Interviewer: The design is an antibody Fv against TFB5, a subunit of general transcription and DNA repair factor IIH.

The target reads: MSNVRTSRKGVLITCDVPTKQFILHLNSKQAQGFIINDLDETHLFVEASAVHEIREQLERLQEMNVYVRQA

The starting heavy chain (HC) and light chain (LC) read: VH: QVQLVQSGAEVKKPGSSVKVSCKASGGFSRSYIISWVRQAPGQGLEWMGGIIPTYGIENYAQKFQGRVTITADESTSTAYMELSSLRSEDTAVYYCAREEAEVLYFFNGMDVWGQGTLVTVSS VL: AIRMTQSPSSVSASVGDRVTITCRASQGIYDFLAWYQQKPGRAPKLLISTASRLQSGVPSRFSGGGSGRGFTLTISSLQLEDFATYYCQQLYYDDDTFGQGTKVEIK

How does it sit?

Designer: Every structure and outcome here is a computed prediction, with nothing measured. Numbering runs sequentially along each chain, and residues without HC or LC are the target's. HC loops cover the strands around Leu12, Leu39 and Phe45, while HC Phe106, in CDR-H3, reaches Ile13 and the helix bearing Val51 and Arg55. The LC meets that helix too.

Interviewer: The first step makes HC R30K and G56H. HC Arg30 forms salt bridges with Asp40 and Glu41, while HC Gly56 has no stable contact. What happens?

Designer: It scores level with the start, which remains the parent, the best design so far. Lysine keeps the Asp40 bridge but loses Glu41, and histidine finds no partner.

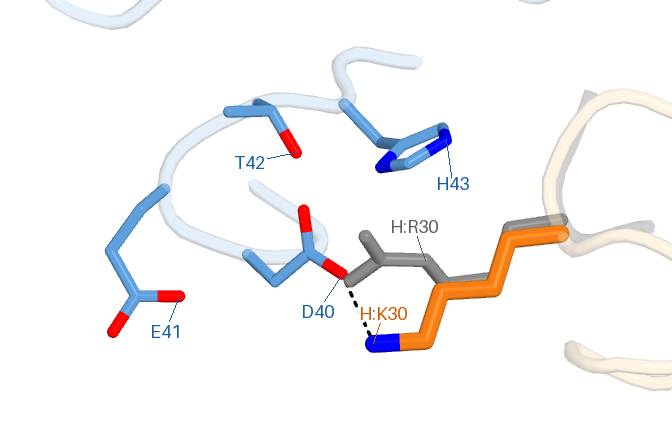
HC R30K near Asp40, Glu41 and His43, with the old side chain gray, the new one orange and target residues blue. These views use one predicted model apiece and draw its polar contacts as dashes; the text follows the consensus of the predictions, so the two can differ.

Interviewer: Next come HC V103Y and F107I. HC Val103 touches Cys15 and hydrogen-bonds to Thr14 through their backbones; HC Phe107 has no lasting contact.

Designer: Predicted affinity rises, and this becomes the parent. Tyrosine keeps Cys15 and trades the backbone bond for a hydrogen bond to Thr19, while isoleucine meets Val11. Either the longer reach or the added nonpolar contact could explain it.

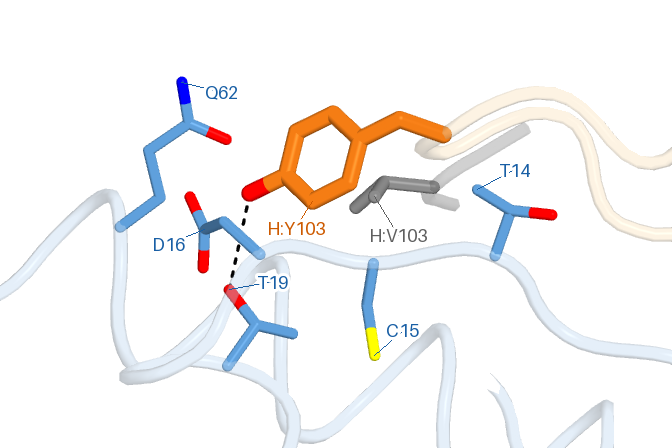
HC V103Y beside Thr14, Cys15 and Thr19.

Interviewer: What about HC Y32N with LC F32Y? HC Tyr32 grazes Leu12, and LC Phe32 rests against Val51.

Designer: The modelled interface improves, so both carry forward. LC Tyr32 lies against His52 and Arg55 and hydrogen-bonds to His52, while HC Asn32 still only grazes Leu12. A hydroxyl plausibly suits this polar patch, though neither replacement is tested alone.

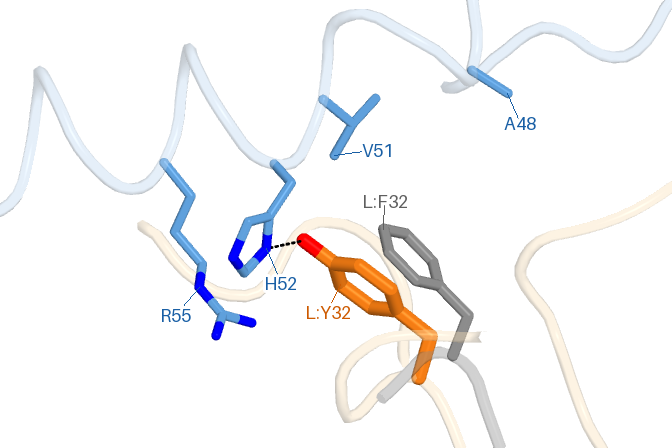
LC F32Y beside Val51, His52 and Arg55.

Interviewer: Now HC I52V and F106L. HC Ile52 covers Leu12 and Phe45; HC Phe106 sits against Ile13 and Leu58.

Designer: This scores far below the parent. Valine keeps only Leu12, and leucine holds no stable contact. Both are smaller, so hydrophobic surface is probably left poorly covered.

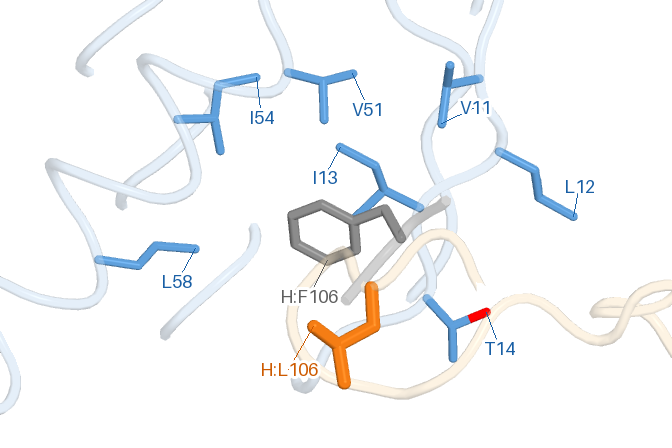
HC F106L near Ile13, Val51 and Leu58.

Interviewer: And HC F106L with I57V, where HC Ile57 touches Leu39 and Phe45?

Designer: Predicted affinity falls steeply. Valine loses Leu39, and leucine reaches Ile13, Val51 and Arg55 but misses Leu58. The shared F106L is the suspect.

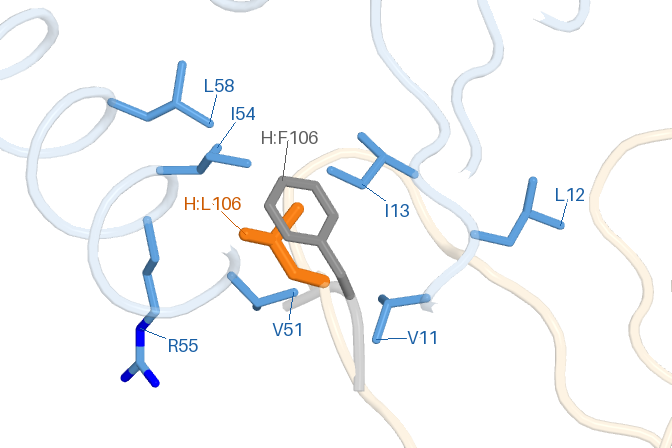
HC F106L among Ile13, Val51, Arg55 and Leu58.

Interviewer: HC R30G and I57T replace the arginine bridging Asp40 and Glu41, and that same isoleucine.

Designer: The design is predicted to bind much more weakly. Glycine forms no salt bridges, and threonine keeps Phe45 but loses Leu39. The missing charge could be responsible, as could a hydroxyl on a greasy patch.

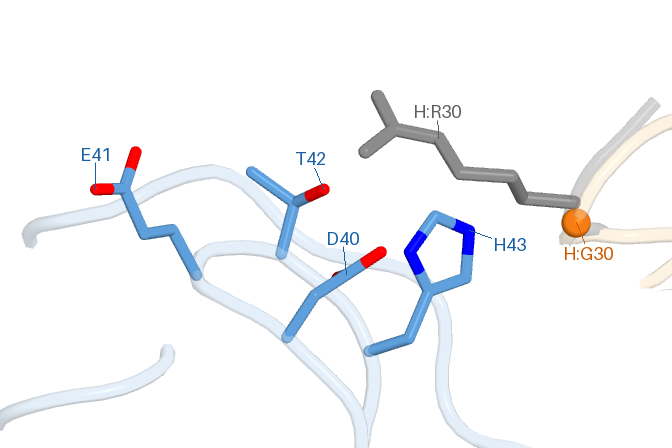
HC R30G near Asp40, Glu41 and His43.

Interviewer: Take HC S31H and Y55N. HC Ser31 hydrogen-bonds to Thr14 and His43; HC Tyr55 touches Leu39 and His43 and bonds to Asp40.

Designer: The modelled interface deteriorates sharply. Histidine merely leans on Thr14, and asparagine hardly reaches Leu39. Their predecessors' hydrogen bonds vanish, perhaps because one newcomer is too bulky and the other too short.

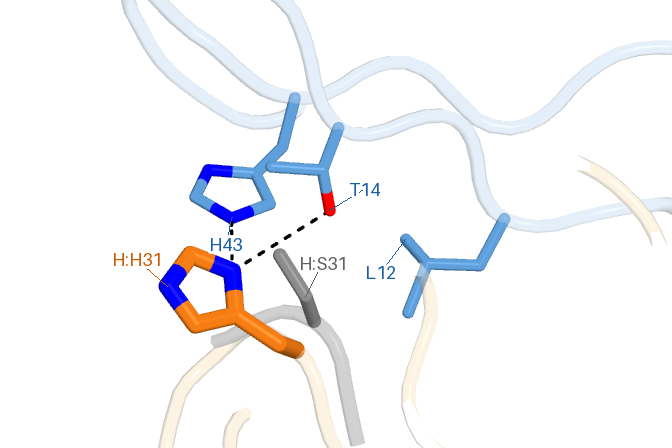
HC S31H beside Thr14 and His43.

Interviewer: HC I52V and F106L return, again altering residues against Phe45 and Ile13. They come with LC I29V, at a position without stable contact.

Designer: It scores far below the parent. HC Val52 loses Phe45, and HC Leu106 touches Ile13 and Val51 but not Leu58. LC Val29 stays off the target and offers no apparent compensation.

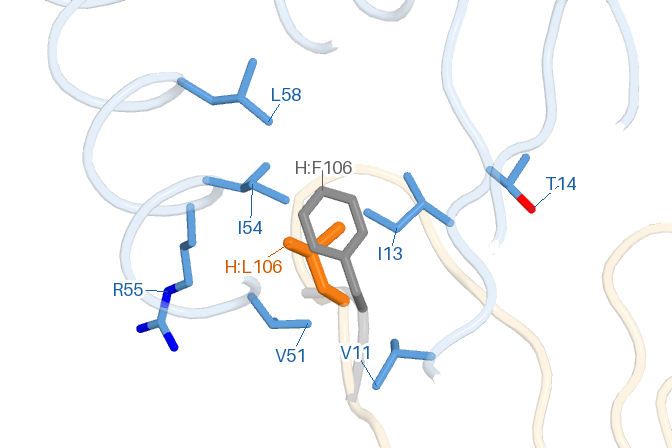
HC F106L near Ile13, Val51 and Leu58.

Interviewer: Suppose that HC pair comes with HC T54I instead, where the threonine has no steady partner?

Designer: There is a large fall in predicted affinity. HC Ile54 finds no partner either, and the pair again gives up Phe45 and Leu58. Leucine seems a poor substitute for the broad aromatic ring.

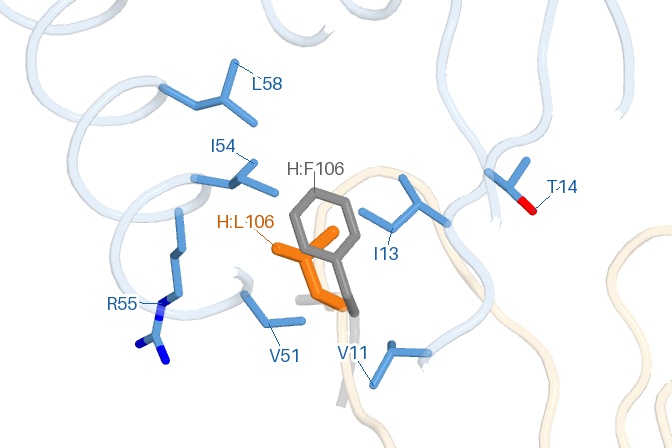
HC F106L among Ile13, Val51, Arg55 and Leu58.

Interviewer: Another step combines HC L104Y, HC F106L and LC Y32G. The old residues meet Leu58 and Glu59, Ile13 and Leu58, and His52 and Arg55, respectively.

Designer: The prediction is for much weaker binding, in a shifted pose. HC Tyr104 bonds to Gln62, but HC Leu106 only brushes the helix and LC Gly32 loses contact. Removing both rings probably undermines the grip there.

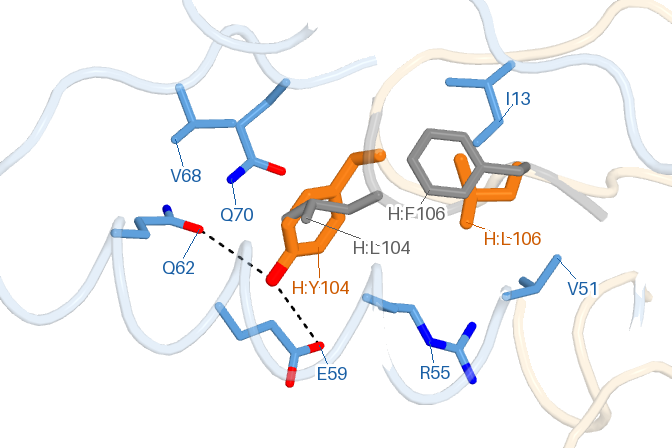
HC L104Y and F106L near Val51, Arg55, Glu59 and Gln62.

Interviewer: How do LC Y30M and L91H fare? LC Tyr30 lies against His52, and LC Leu91 skims Lys9.

Designer: The modelled interface deteriorates greatly. Both newcomers keep those partners, so their own contacts don't explain it. Elsewhere HC Leu104 loses Leu58 and HC Tyr55 loses His43, suggesting an indirect effect.

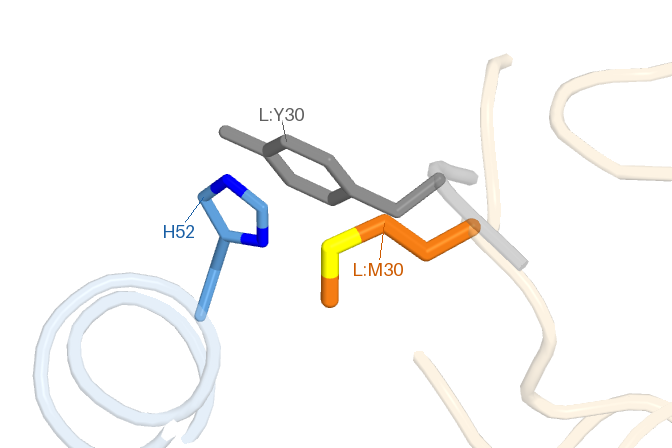
LC Y30M beside His52.

Interviewer: Now HC I52V, I57V and G109T. The isoleucines share Phe45 and touch Leu12 and Leu39, respectively; the glycine has no stable contact.

Designer: This scores above the parent and succeeds it. The pose shifts: both valines touch Phe45, HC Val52 keeps Leu12, and HC Val57 meets Asn37. HC Tyr103 now bonds to Asp16, and the HC Ala101 backbone to Thr14. HC Thr109 makes no steady contact but might reshape its loop. Credit can't be divided, though tolerance of these valines points further to F106L in the earlier losses.

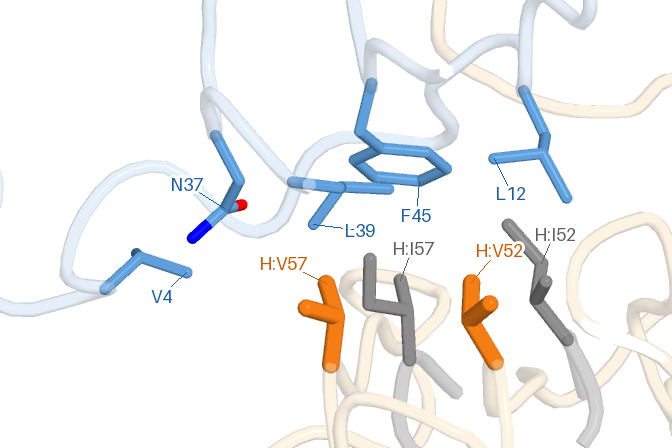
HC I52V and I57V near Leu12, Asn37, Leu39 and Phe45.

Interviewer: Consider HC Y55V and A101L. HC Tyr55 touches Leu39 and bonds to Asp40; HC Ala101 sits against Leu12 and bonds to Thr14.

Designer: It scores far below the parent, and no reliable pose emerges, so new contacts are unknown. Valine lacks the bonding hydroxyl and leucine may crowd the strand, but both explanations are guesses.

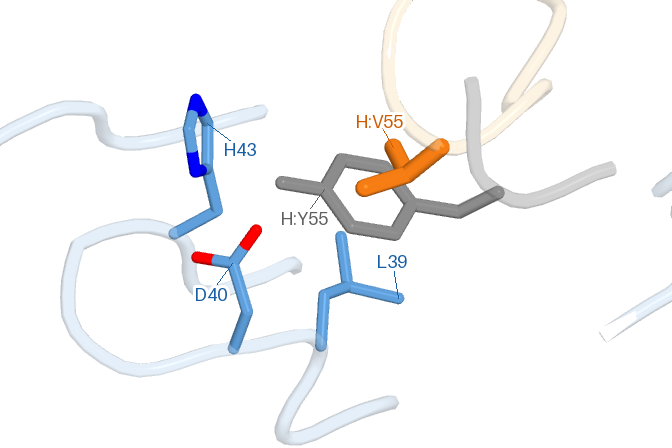
HC Y55V with Leu39, Asp40 and His43.

Interviewer: Then HC I33V, V57A and N59Q? The old residues touch Leu12, Asn37 and Phe45, and Arg8, respectively.

Designer: Predicted affinity holds about steady, so the parent stays. Valine keeps Leu12 and alanine keeps Phe45. Glutamine trades a hydrogen bond to the Arg8 backbone for one to Gly10's, and meets Lys9 and Phe45, possibly offsetting the trimming.

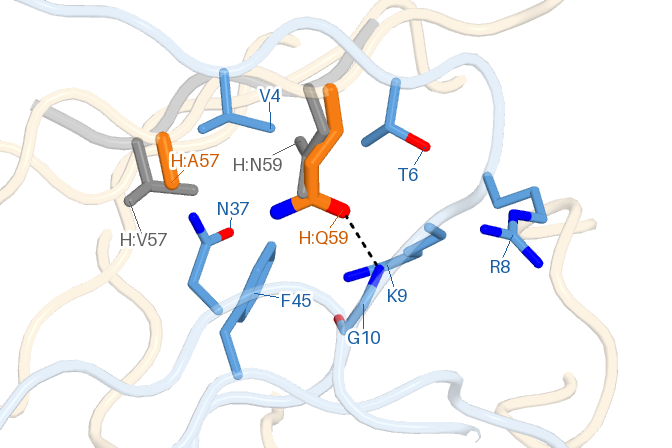
HC N59Q and V57A near Arg8, Lys9, Gly10 and Phe45.

Interviewer: HC R30G now accompanies LC Y92F. The arginine bridges Asp40 and touches His43; the tyrosine lies against Ser49, with a bond between their backbones.

Designer: It scores about the same, and neither is kept. Phenylalanine preserves the Ser49 contacts, which need no hydroxyl. The salt bridge disappears, but HC Tyr55 gains a bond to His43. The arginine looks dispensable here, casting suspicion on I57T earlier, albeit in another parent.

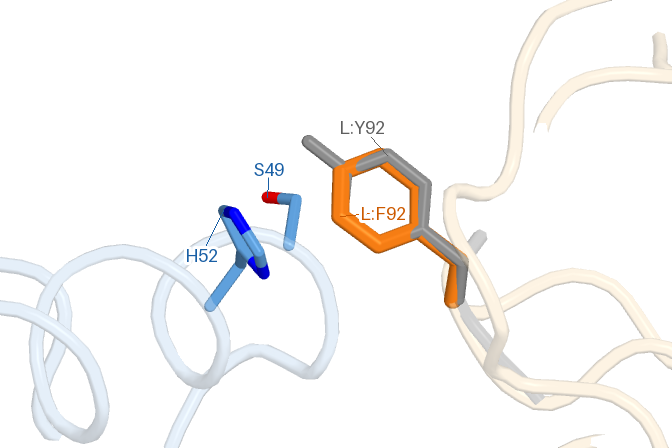
LC Y92F beside Ser49 and His52.

Interviewer: And that same HC R30G with HC Y103S? HC Tyr103 lies along Thr14, Cys15 and Asp16, bonding to Asp16.

Designer: Predicted affinity falls a long way. Serine scarcely reaches Thr14, and HC Ala101 and HC Leu104 lose their backbone bonds to it. Since R30G was just tolerated, Y103S is the likely cause; the ring may brace the loop against the strand.

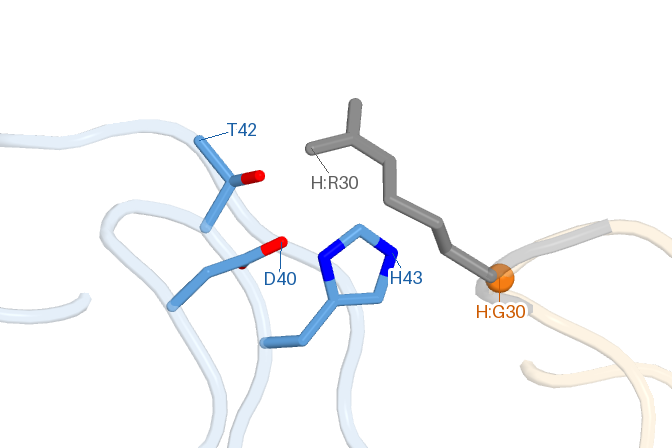
HC R30G near Asp40 and His43.

Interviewer: Which design comes out best overall?

Designer: The current parent, carrying HC Y32N, I52V, I57V, V103Y, F107I and G109T, plus LC F32Y. It is predicted to bind far more tightly than the start, with a confidently modelled interface.

Its sequences are: VH: QVQLVQSGAEVKKPGSSVKVSCKASGGFSRSNIISWVRQAPGQGLEWMGGIVPTYGVENYAQKFQGRVTITADESTSTAYMELSSLRSEDTAVYYCAREEAEYLYFINTMDVWGQGTLVTVSS VL: AIRMTQSPSSVSASVGDRVTITCRASQGIYDYLAWYQQKPGRAPKLLISTASRLQSGVPSRFSGGGSGRGFTLTISSLQLEDFATYYCQQLYYDDDTFGQGTKVEIK

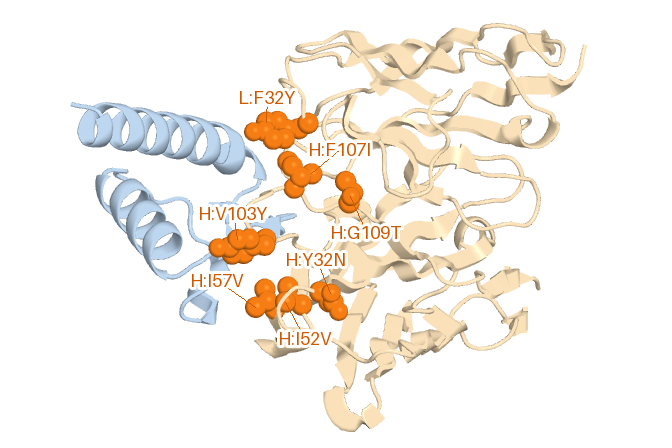
The final complex, with the target pale blue, the binder pale orange and side chains differing from the start as orange spheres.

Interviewer: So what does this target want from a binder?

Designer: The predictions favor aromatics at key positions: HC Phe106 between Ile13 and the helix, HC Tyr103 along Thr14 to Asp16, HC Tyr55 at Leu39 and Asp40, and LC Tyr32 at His52 and Arg55. Compact nonpolar side chains at HC 33, 52 and 57 suit the Leu12 and Phe45 patch. Small HC Ser31 and HC Ala101 supply hydrogen bonds to Thr14, while LC Asp31 and HC Glu99 complement Arg55 and Lys9. The charge at HC 30 and the hydroxyl at LC 92 appear optional.

They disfavor shrinking those key rings, enlarging HC 31 or 101, putting threonine at HC 57, and pairing LC Y30M with L91H. Because replacements always come in groups, each single-position preference remains an inference.